Scientist: The target is a bacterial SpoIIAA-like protein: MIEFMKESSAGIVGLHVTGMLHESDYAEFLPKLEELFREHGTLRVLFYADSDFRGWDMSAAWQDASLGFRHAADFERLALVGAPDWVVWCVRLSAFLFKGEVRVFSAEELQDAWHWLRG

The starting binder is: DEDEELEELALRLYFIGQFAIFLIYQAAAEAPDDDEEAREALADSEAEPVVEKFQEKIRRLLRRLRRRRRRRRQ

Structure prediction before any mutation:
């Protein structure tokens, strides 16, 4: 499941991810995120991986990769909070495409991540 | 057209690279070694060259695409 966090405002977007992500999660989520990119140009994004987050199925992973390619220049800041190490390495694979900044936070550092995105 | 094919190929390489990283960490999690620190260090050491190789391949394709787009504007 992907849910917009209530701490989100304007171009600062929190995403709480739980369990296994499927294509249906992206079908619901992507139109909303694309509208935010269109409205603000660039976004500061917090990716909050819940303790029960297990990753992406194959079709969801393709949708996520496609999103990253379409908007690589449009992520001003990306905070990875509580992400598994393999997810961190996947983000490092795309790091050379990013014009913005990526930071990794532990699950206990969620508020530090919000402060960084808002600063 | 050929520009769209190069873009699609770069996206496929990015996706395959992510899947390779996932498989490395999945294998480490399933290993019989009870030394978690050693398993993580091995997974990191295996992931790093995978990332470097796929980054190089993707970067090469994207440079080729940029050169083609410049020529088409002339």
């Amino acid at each position: 499941m992907i849910e917009f966090m209530k701490e989100s405002s304007a171009g600062i977007v929190g995403l709480h991810v739980t369990g296994m992500l499927h294509e249906s999660d992206y079908a619901e989520f992507l139109p909303k995120l694309e509208e935010l990119f269109r409205e603000h140009g660039t976004l500061r994004v917090l990716f909050y991986a819940d303790s029960d987050f297990r990753g992406w199925d194959m079709s969801a992973a393709w949708q996520d990769a496609s999103l990253g390619f379409r908007h690589a220049a449009d992520f001003e800041r990306l905070a990875l909070v509580g992400a598994p190490d393999w997810v961190v390495w996947c983000v490092r694979l795309s790091a050379f495409l990013f014009k913005g900044e990526v930071r990794v936070f532990s699950a206990e550092e969620l508020q530090d991540a919000w402060h960084w995105l808002r600063g | 057209d050929e520009d769209e094919e190069l873009e699609e190929l770069a996206l496929r390489l990015y996706f395959i690279g992510q899947f390779a990283i996932f498989l490395i960490y999945q294998a480490a999690a399933e290993a019989p070694d009870d030394d978690e620190e050693a398993r993580e260090a091995l997974a990191d050491s295996e992931a790093e060259p995978v990332v470097e190789k796929f980054q190089e391949k993707i970067r090469r394709l994207l440079r080729r695409l940029r050169r083609r787009r410049r020529r088409r504007r002339q």

Colleague: All structures and effects on binding are computed estimates, untested by experiment.

Scientist: The binder's Tyr14, on helix 1, rests against target Ala65, Phe69, Leu93 and Ser94. Is Y14L predicted to impair binding?

Colleague: Yes, predicted binding is badly impaired, with no reliable bound arrangement. This version of the binder may depend on the ring's broad surface. The starting design remains our reference.

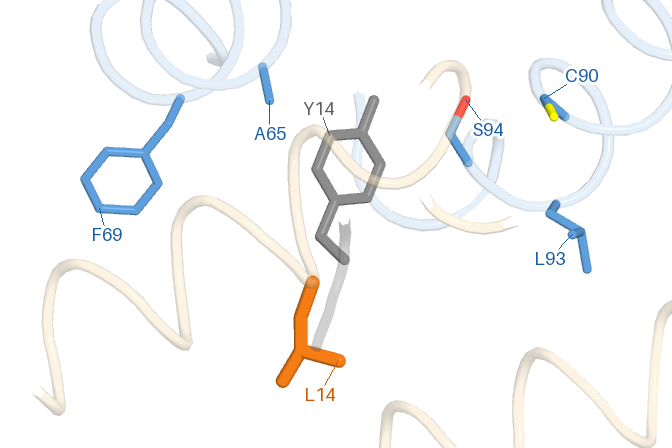
Y14L (old side chain gray, new orange) with target Ala65, Phe69, Cys90, Leu93 and Ser94 (blue). Dashes in these pictures mark polar contacts in a single prediction; the discussion ignores those that don't recur across predictions.

Scientist: Binder Phe22 leans on target Trp86. Could F22R cost the binder some grip?

Colleague: Yes, the modeled grip loosens greatly, and the binder's placement becomes uncertain. Losing the aromatic contact apparently goes uncompensated in this sequence.

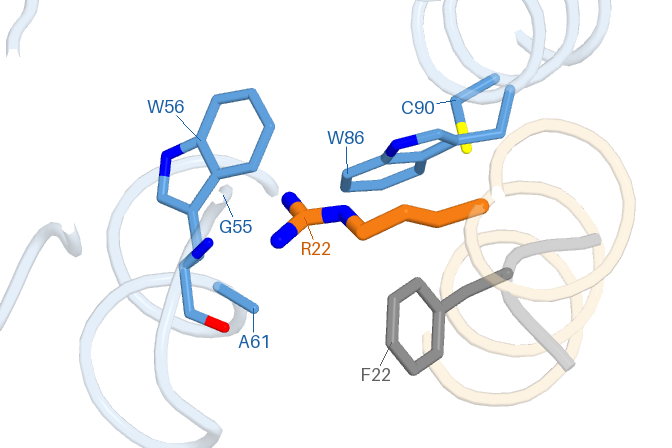
F22R overlaid on the reference pose, with target Gly55, Trp56, Ala61, Trp86 and Cys90.

Scientist: Binder Gln18 touches target Cys90. Does Q18M bring stronger binding than the reference?

Colleague: No, predicted binding weakens sharply, and no convincing complex emerges. Methionine's longer, nonpolar side chain may fit this spot less well than the amide.

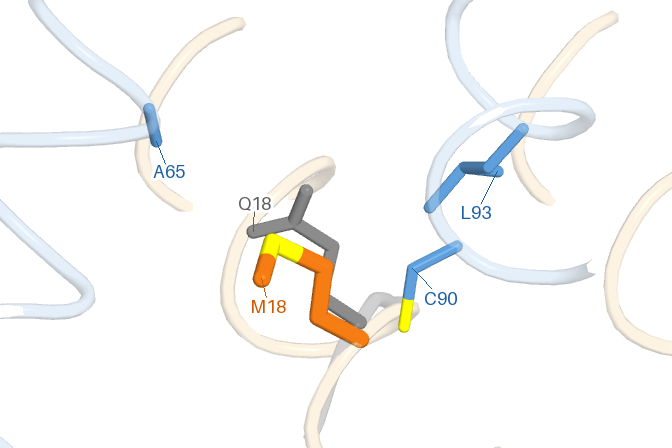
Q18M with target Ala65, Cys90 and Leu93.

Scientist: Binder Ile21 nestles among target Trp86, Trp89, Cys90 and Leu93. Is I21Y worth pursuing?

Colleague: No, it is predicted to bind far worse, with no dependable placement. A tyrosine ring is probably too bulky for such enclosed surroundings.

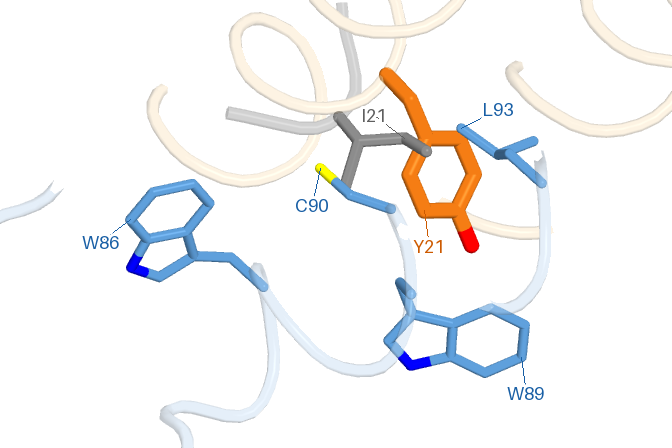
I21Y with target Trp86, Trp89, Cys90 and Leu93.

Scientist: On helix 2, binder Arg59 lies against target Phe96. Does R59Y impair binding?

Colleague: Yes, computed binding is impaired, and the bound geometry is unclear. Arginine's flexible, positively charged side chain may suit that aromatic ring better than a rigid tyrosine does.

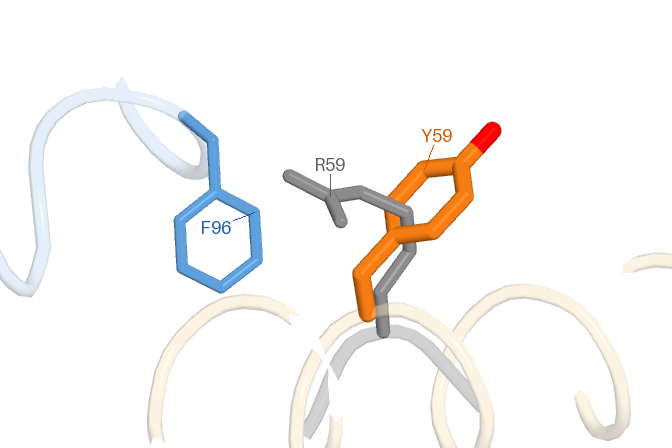
R59Y with target Phe96.

Scientist: Binder Phe54 only grazes target Leu93. Could F54L cost some grip?

Colleague: Yes, the predicted grip loosens. Leucine makes the same glancing contact, so the interface offers no clear explanation.

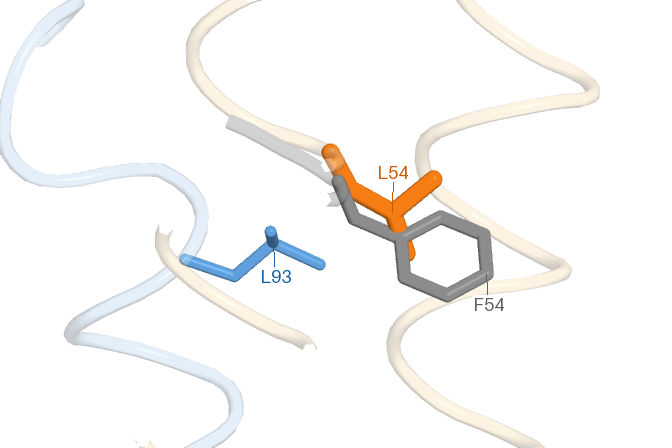
F54L with target Leu93.

Scientist: Binder Phe19 contacts target Met58. Does F19V strengthen binding?

Colleague: Yes, stronger binding is predicted, and this becomes the reference. Val19 has no lasting contact with the target, so contacts don't explain the gain. Perhaps the smaller side chain lets helix 1 settle more comfortably.

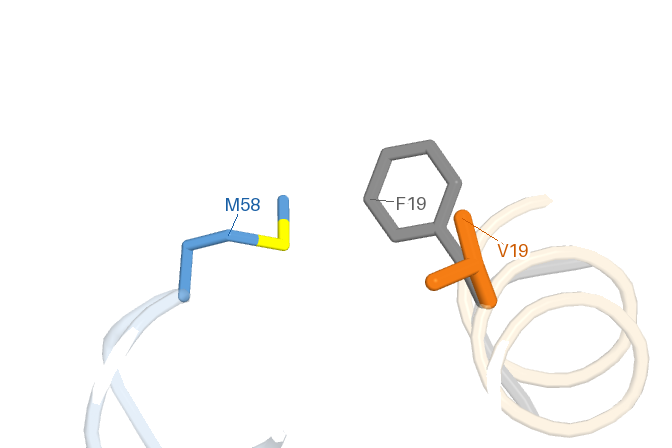
F19V with target Met58.

Scientist: Binder Leu11 meets target Trp62, Ala65, Ser66 and Phe69; binder Phe15 meets target Met58, Ala61, Trp62 and Ala65; and binder Leu62 skims target Phe69, Phe96 and Leu97. Is L11F/F15Y/L62A worth pursuing?

Colleague: No, it is expected to bind far worse, with no trustworthy complex. Enlarging two well-packed side chains could crowd the interface, but no single mutation can be blamed.

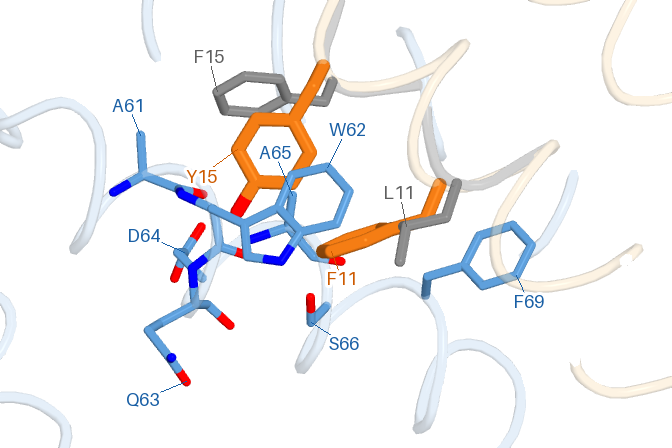
L11F/F15Y overlaid on the reference pose, with target Ala61, Trp62, Gln63, Asp64, Ala65, Ser66 and Phe69.

Scientist: Binder Tyr25 sits against target Asp85, Trp86 and Trp89, hydrogen-bonding to the last. Does Y25F impair binding?

Colleague: No, it improves predicted binding and joins F19V in the reference. Phe25 keeps the same neighbors without the hydrogen bond. That suggests the ring does the useful work, while the hydroxyl may not repay the cost of shedding water.

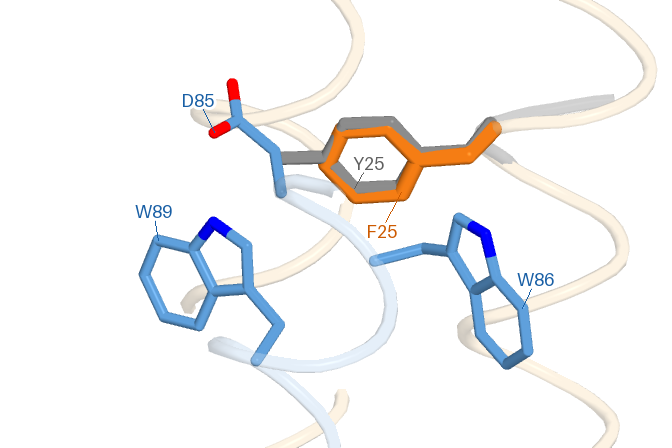
Y25F with target Asp85, Trp86 and Trp89.

Scientist: Binder Leu11 covers the patch around target Trp62 and Phe69, binder Phe22 meets target Trp86, and binder Phe54 brushes target Leu93. Could L11E/F22Y/F54D cost some grip?

Colleague: Yes, the modeled grip loosens drastically, leaving the placement unresolved. Putting negative charges in nonpolar surroundings is a plausible cause, though this trial cannot separate the mutations.

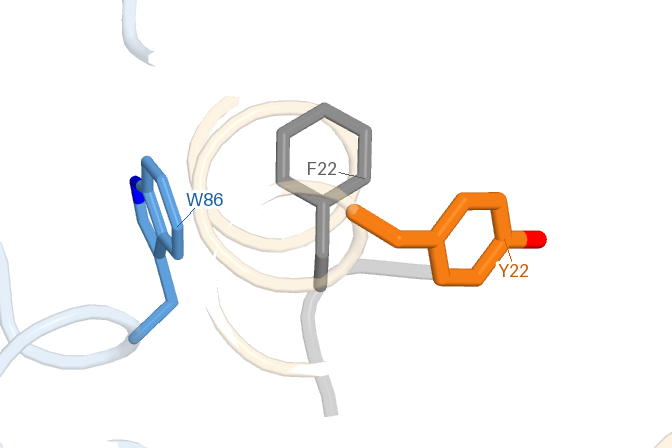
F22Y overlaid on the reference pose, with target Trp86.

Scientist: Binder Gln18 still touches target Cys90. Does Q18M strengthen binding with F19V/Y25F in place?

Colleague: No, computed binding again weakens greatly, without a credible complex. Losses in both backgrounds suggest that glutamine's shape or polarity matters here.

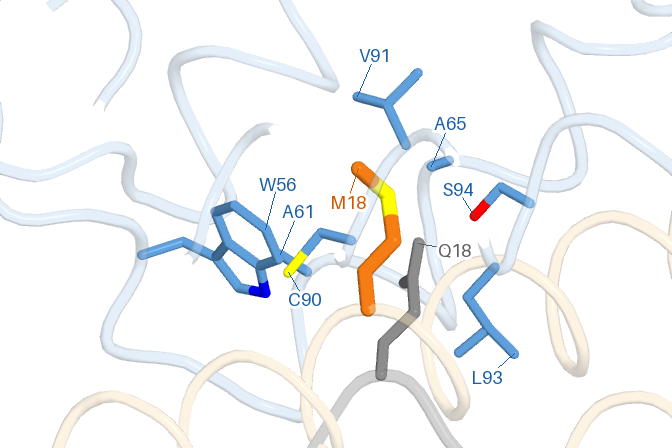
Q18M with target Trp56, Ala61, Ala65, Cys90, Val91, Leu93 and Ser94.

Scientist: Binder Val51 fits against target Trp89 and Leu93. Is V51F worth pursuing?

Colleague: No, it is predicted to bind far worse. Phe51 keeps those partners and adds target Arg92, while binder Tyr14 gains a hydrogen bond to target Ser94 and contact with target Leu97. However, binder Ile21 loses target Trp86, and binder Gln55 loses its hydrogen bond to the target's Arg92 backbone. The larger ring seems to shift the binder out of more valuable interactions.

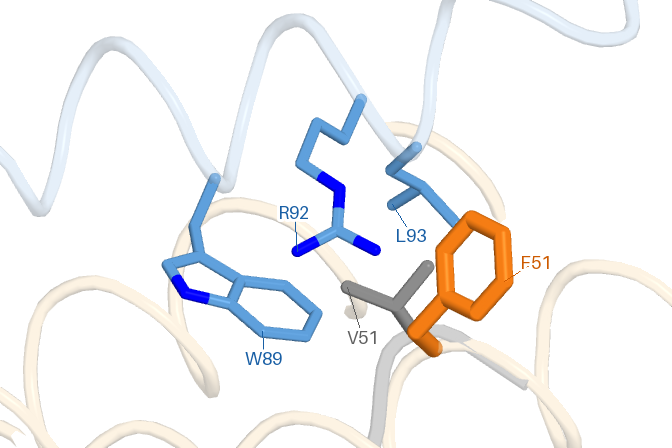
V51F with target Trp89, Arg92 and Leu93.

Scientist: Binder Ala10 abuts target Phe69. Does A10Y impair binding?

Colleague: Yes, modeled binding is severely impaired, and the binder has no clear seat. There is probably room for a methyl group here, but too little for a ring.

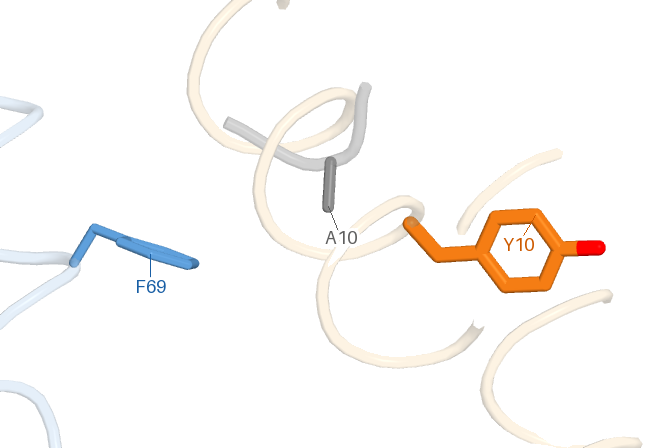
A10Y with target Phe69.

Scientist: Binder Glu48 lies along target Trp89. Could E48D cost some grip?

Colleague: Yes, the predicted grip loosens a great deal, and the contacts become uncertain. Aspartate keeps the charge but is one carbon shorter, so reaching the tryptophan may be what counts.

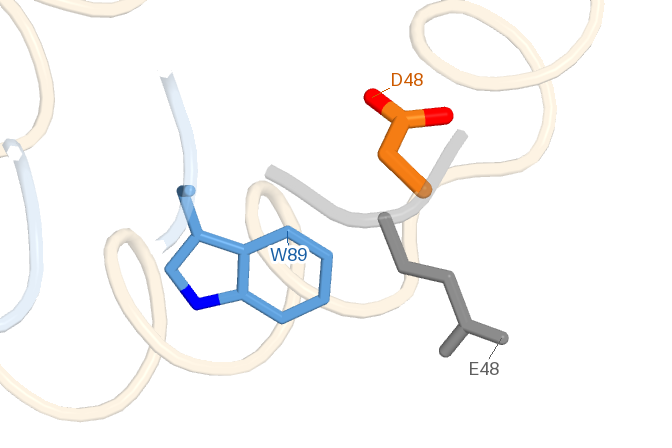
E48D overlaid on the reference pose, with target Trp89.

Scientist: Binder Arg59 still rests on target Phe96. Does R59M bring stronger binding?

Colleague: No, expected binding weakens sharply, with no reliable arrangement. Since neither tyrosine nor flexible methionine substitutes, arginine's charged tip may matter, perhaps through attraction to the ring's face.

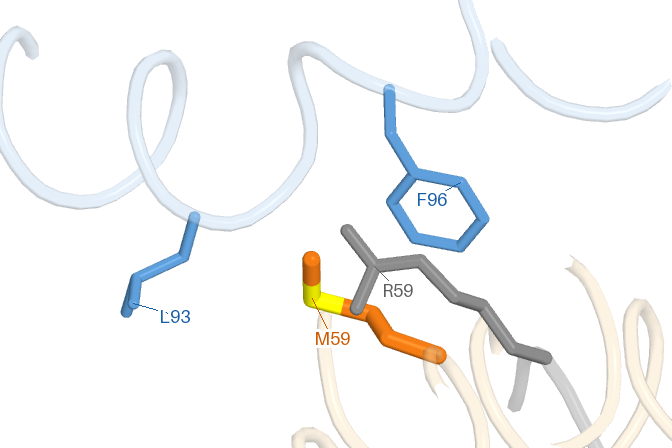
R59M with target Leu93 and Phe96.

Scientist: Binder Tyr14 still meets target Ala65, Phe69, Leu93 and Ser94. Is Y14L worth pursuing in the present reference?

Colleague: Yes, it is now predicted to bind better, and is carried forward. Leu14 keeps only target Leu93 and Ser94. The same mutation fares very poorly in the starting design, so F19V/Y25F may alter how helix 1 sits, letting a compact side chain fit better.

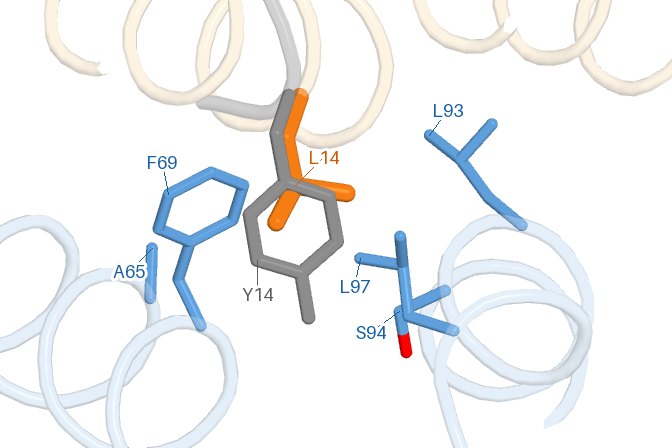
Y14L with target Ala65, Phe69, Leu93, Ser94 and Leu97.

Scientist: Binder Glu8 just reaches target Trp62, and binder Phe25 covers target Asp85, Trp86 and Trp89. Binder Asp44 touches and hydrogen-bonds to target Trp89, near the like charge of target Asp85. Does E8I/F25I/D44N impair binding?

Colleague: Yes, predicted binding suffers heavily, and no well-defined complex results. Losing the ring at 25 or disturbing the hydrogen bond could contribute, but their effects are entangled.

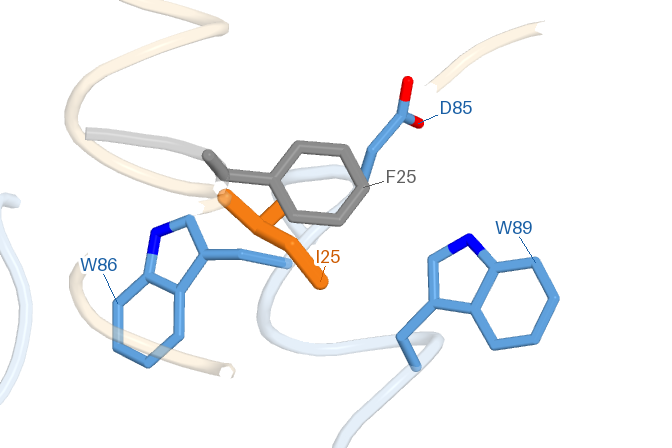
F25I overlaid on the reference pose, with target Asp85, Trp86 and Trp89.

Scientist: Binder Asp1, in a loop, has no regular target partner. Binder Phe22 leans on target Trp86, and binder Glu40 sits near the similarly negative target Asp85. Could D1G/F22R/E40R cost some grip?

Colleague: No, the modeled grip tightens, making this the reference. Gly1 stays free of the target. Arg22 keeps contact with target Trp86 and hydrogen-bonds to the target's Trp56 backbone. Arg40 forms a salt bridge with target Asp85, which is no longer close to binder Asp44. Turning repulsion into attraction plausibly helps, but the gain belongs to the combination, especially as F22R alone is predicted to harm the starting design.

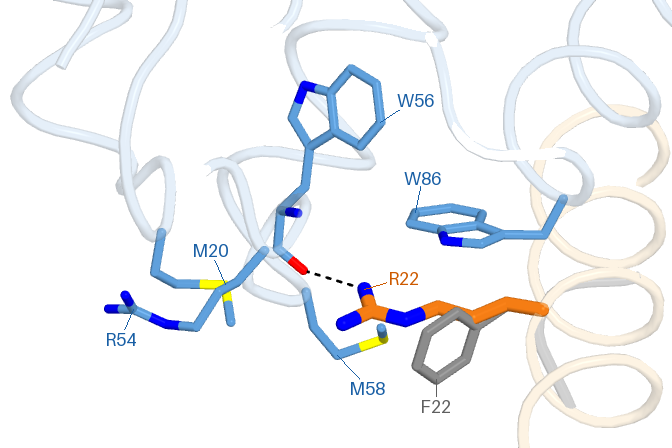
F22R with target Met20, Arg54, Trp56, Met58 and Trp86.

Scientist: Which design is best overall?

Colleague: The one carrying D1G/Y14L/F19V/F22R/Y25F/E40R. It is predicted to bind far better than the start, with a confidently modeled interface. Its sequence is: GEDEELEELALRLLFIGQVAIRLIFQAAAEAPDDDEEARRALADSEAEPVVEKFQEKIRRLLRRLRRRRRRRRQ

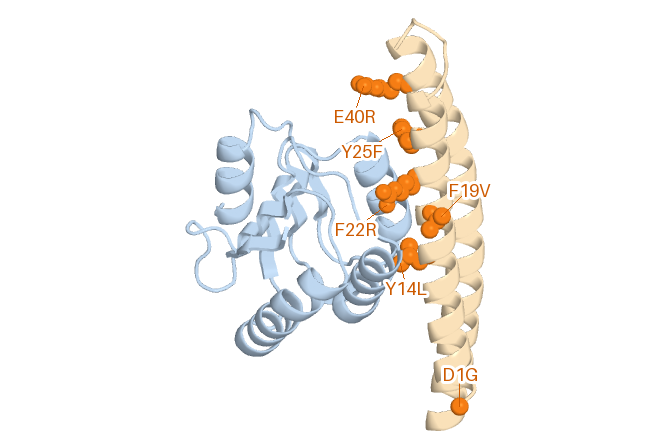
The final complex, with the target pale blue, the binder pale orange and side chains that differ from the start as orange spheres.

Scientist: What does this target want from a binder?

Colleague: The predictions favor closely sized side chains over a largely nonpolar surface. On binder helix 1, small Ala10, aliphatic Leu11 and Leu14, and aromatic Phe15 cover the region around target Trp62, Phe69 and Leu93. Further along, polar Gln18, branched Ile21 and the plain ring of Phe25 cover target Trp86, Trp89 and Cys90.

On helix 2, they favor long Glu48 and compact Val51 against target Trp89, and Arg59 against target Phe96. Binder Asp44 and Gln55 supply hydrogen bonds. Binder Arg22 and Arg40, favored in combination with D1G, add a backbone hydrogen bond and a positive partner for target Asp85.

The predictions argue against bulky rings at binder positions 10, 21 and 51, methionine at 18, shortening Glu48 or Phe54, and tyrosine or methionine at 59. They prefer valine to phenylalanine at 19, and support Leu14 and Arg22 only alongside other mutations, so those choices need judging in the sequence that will carry them.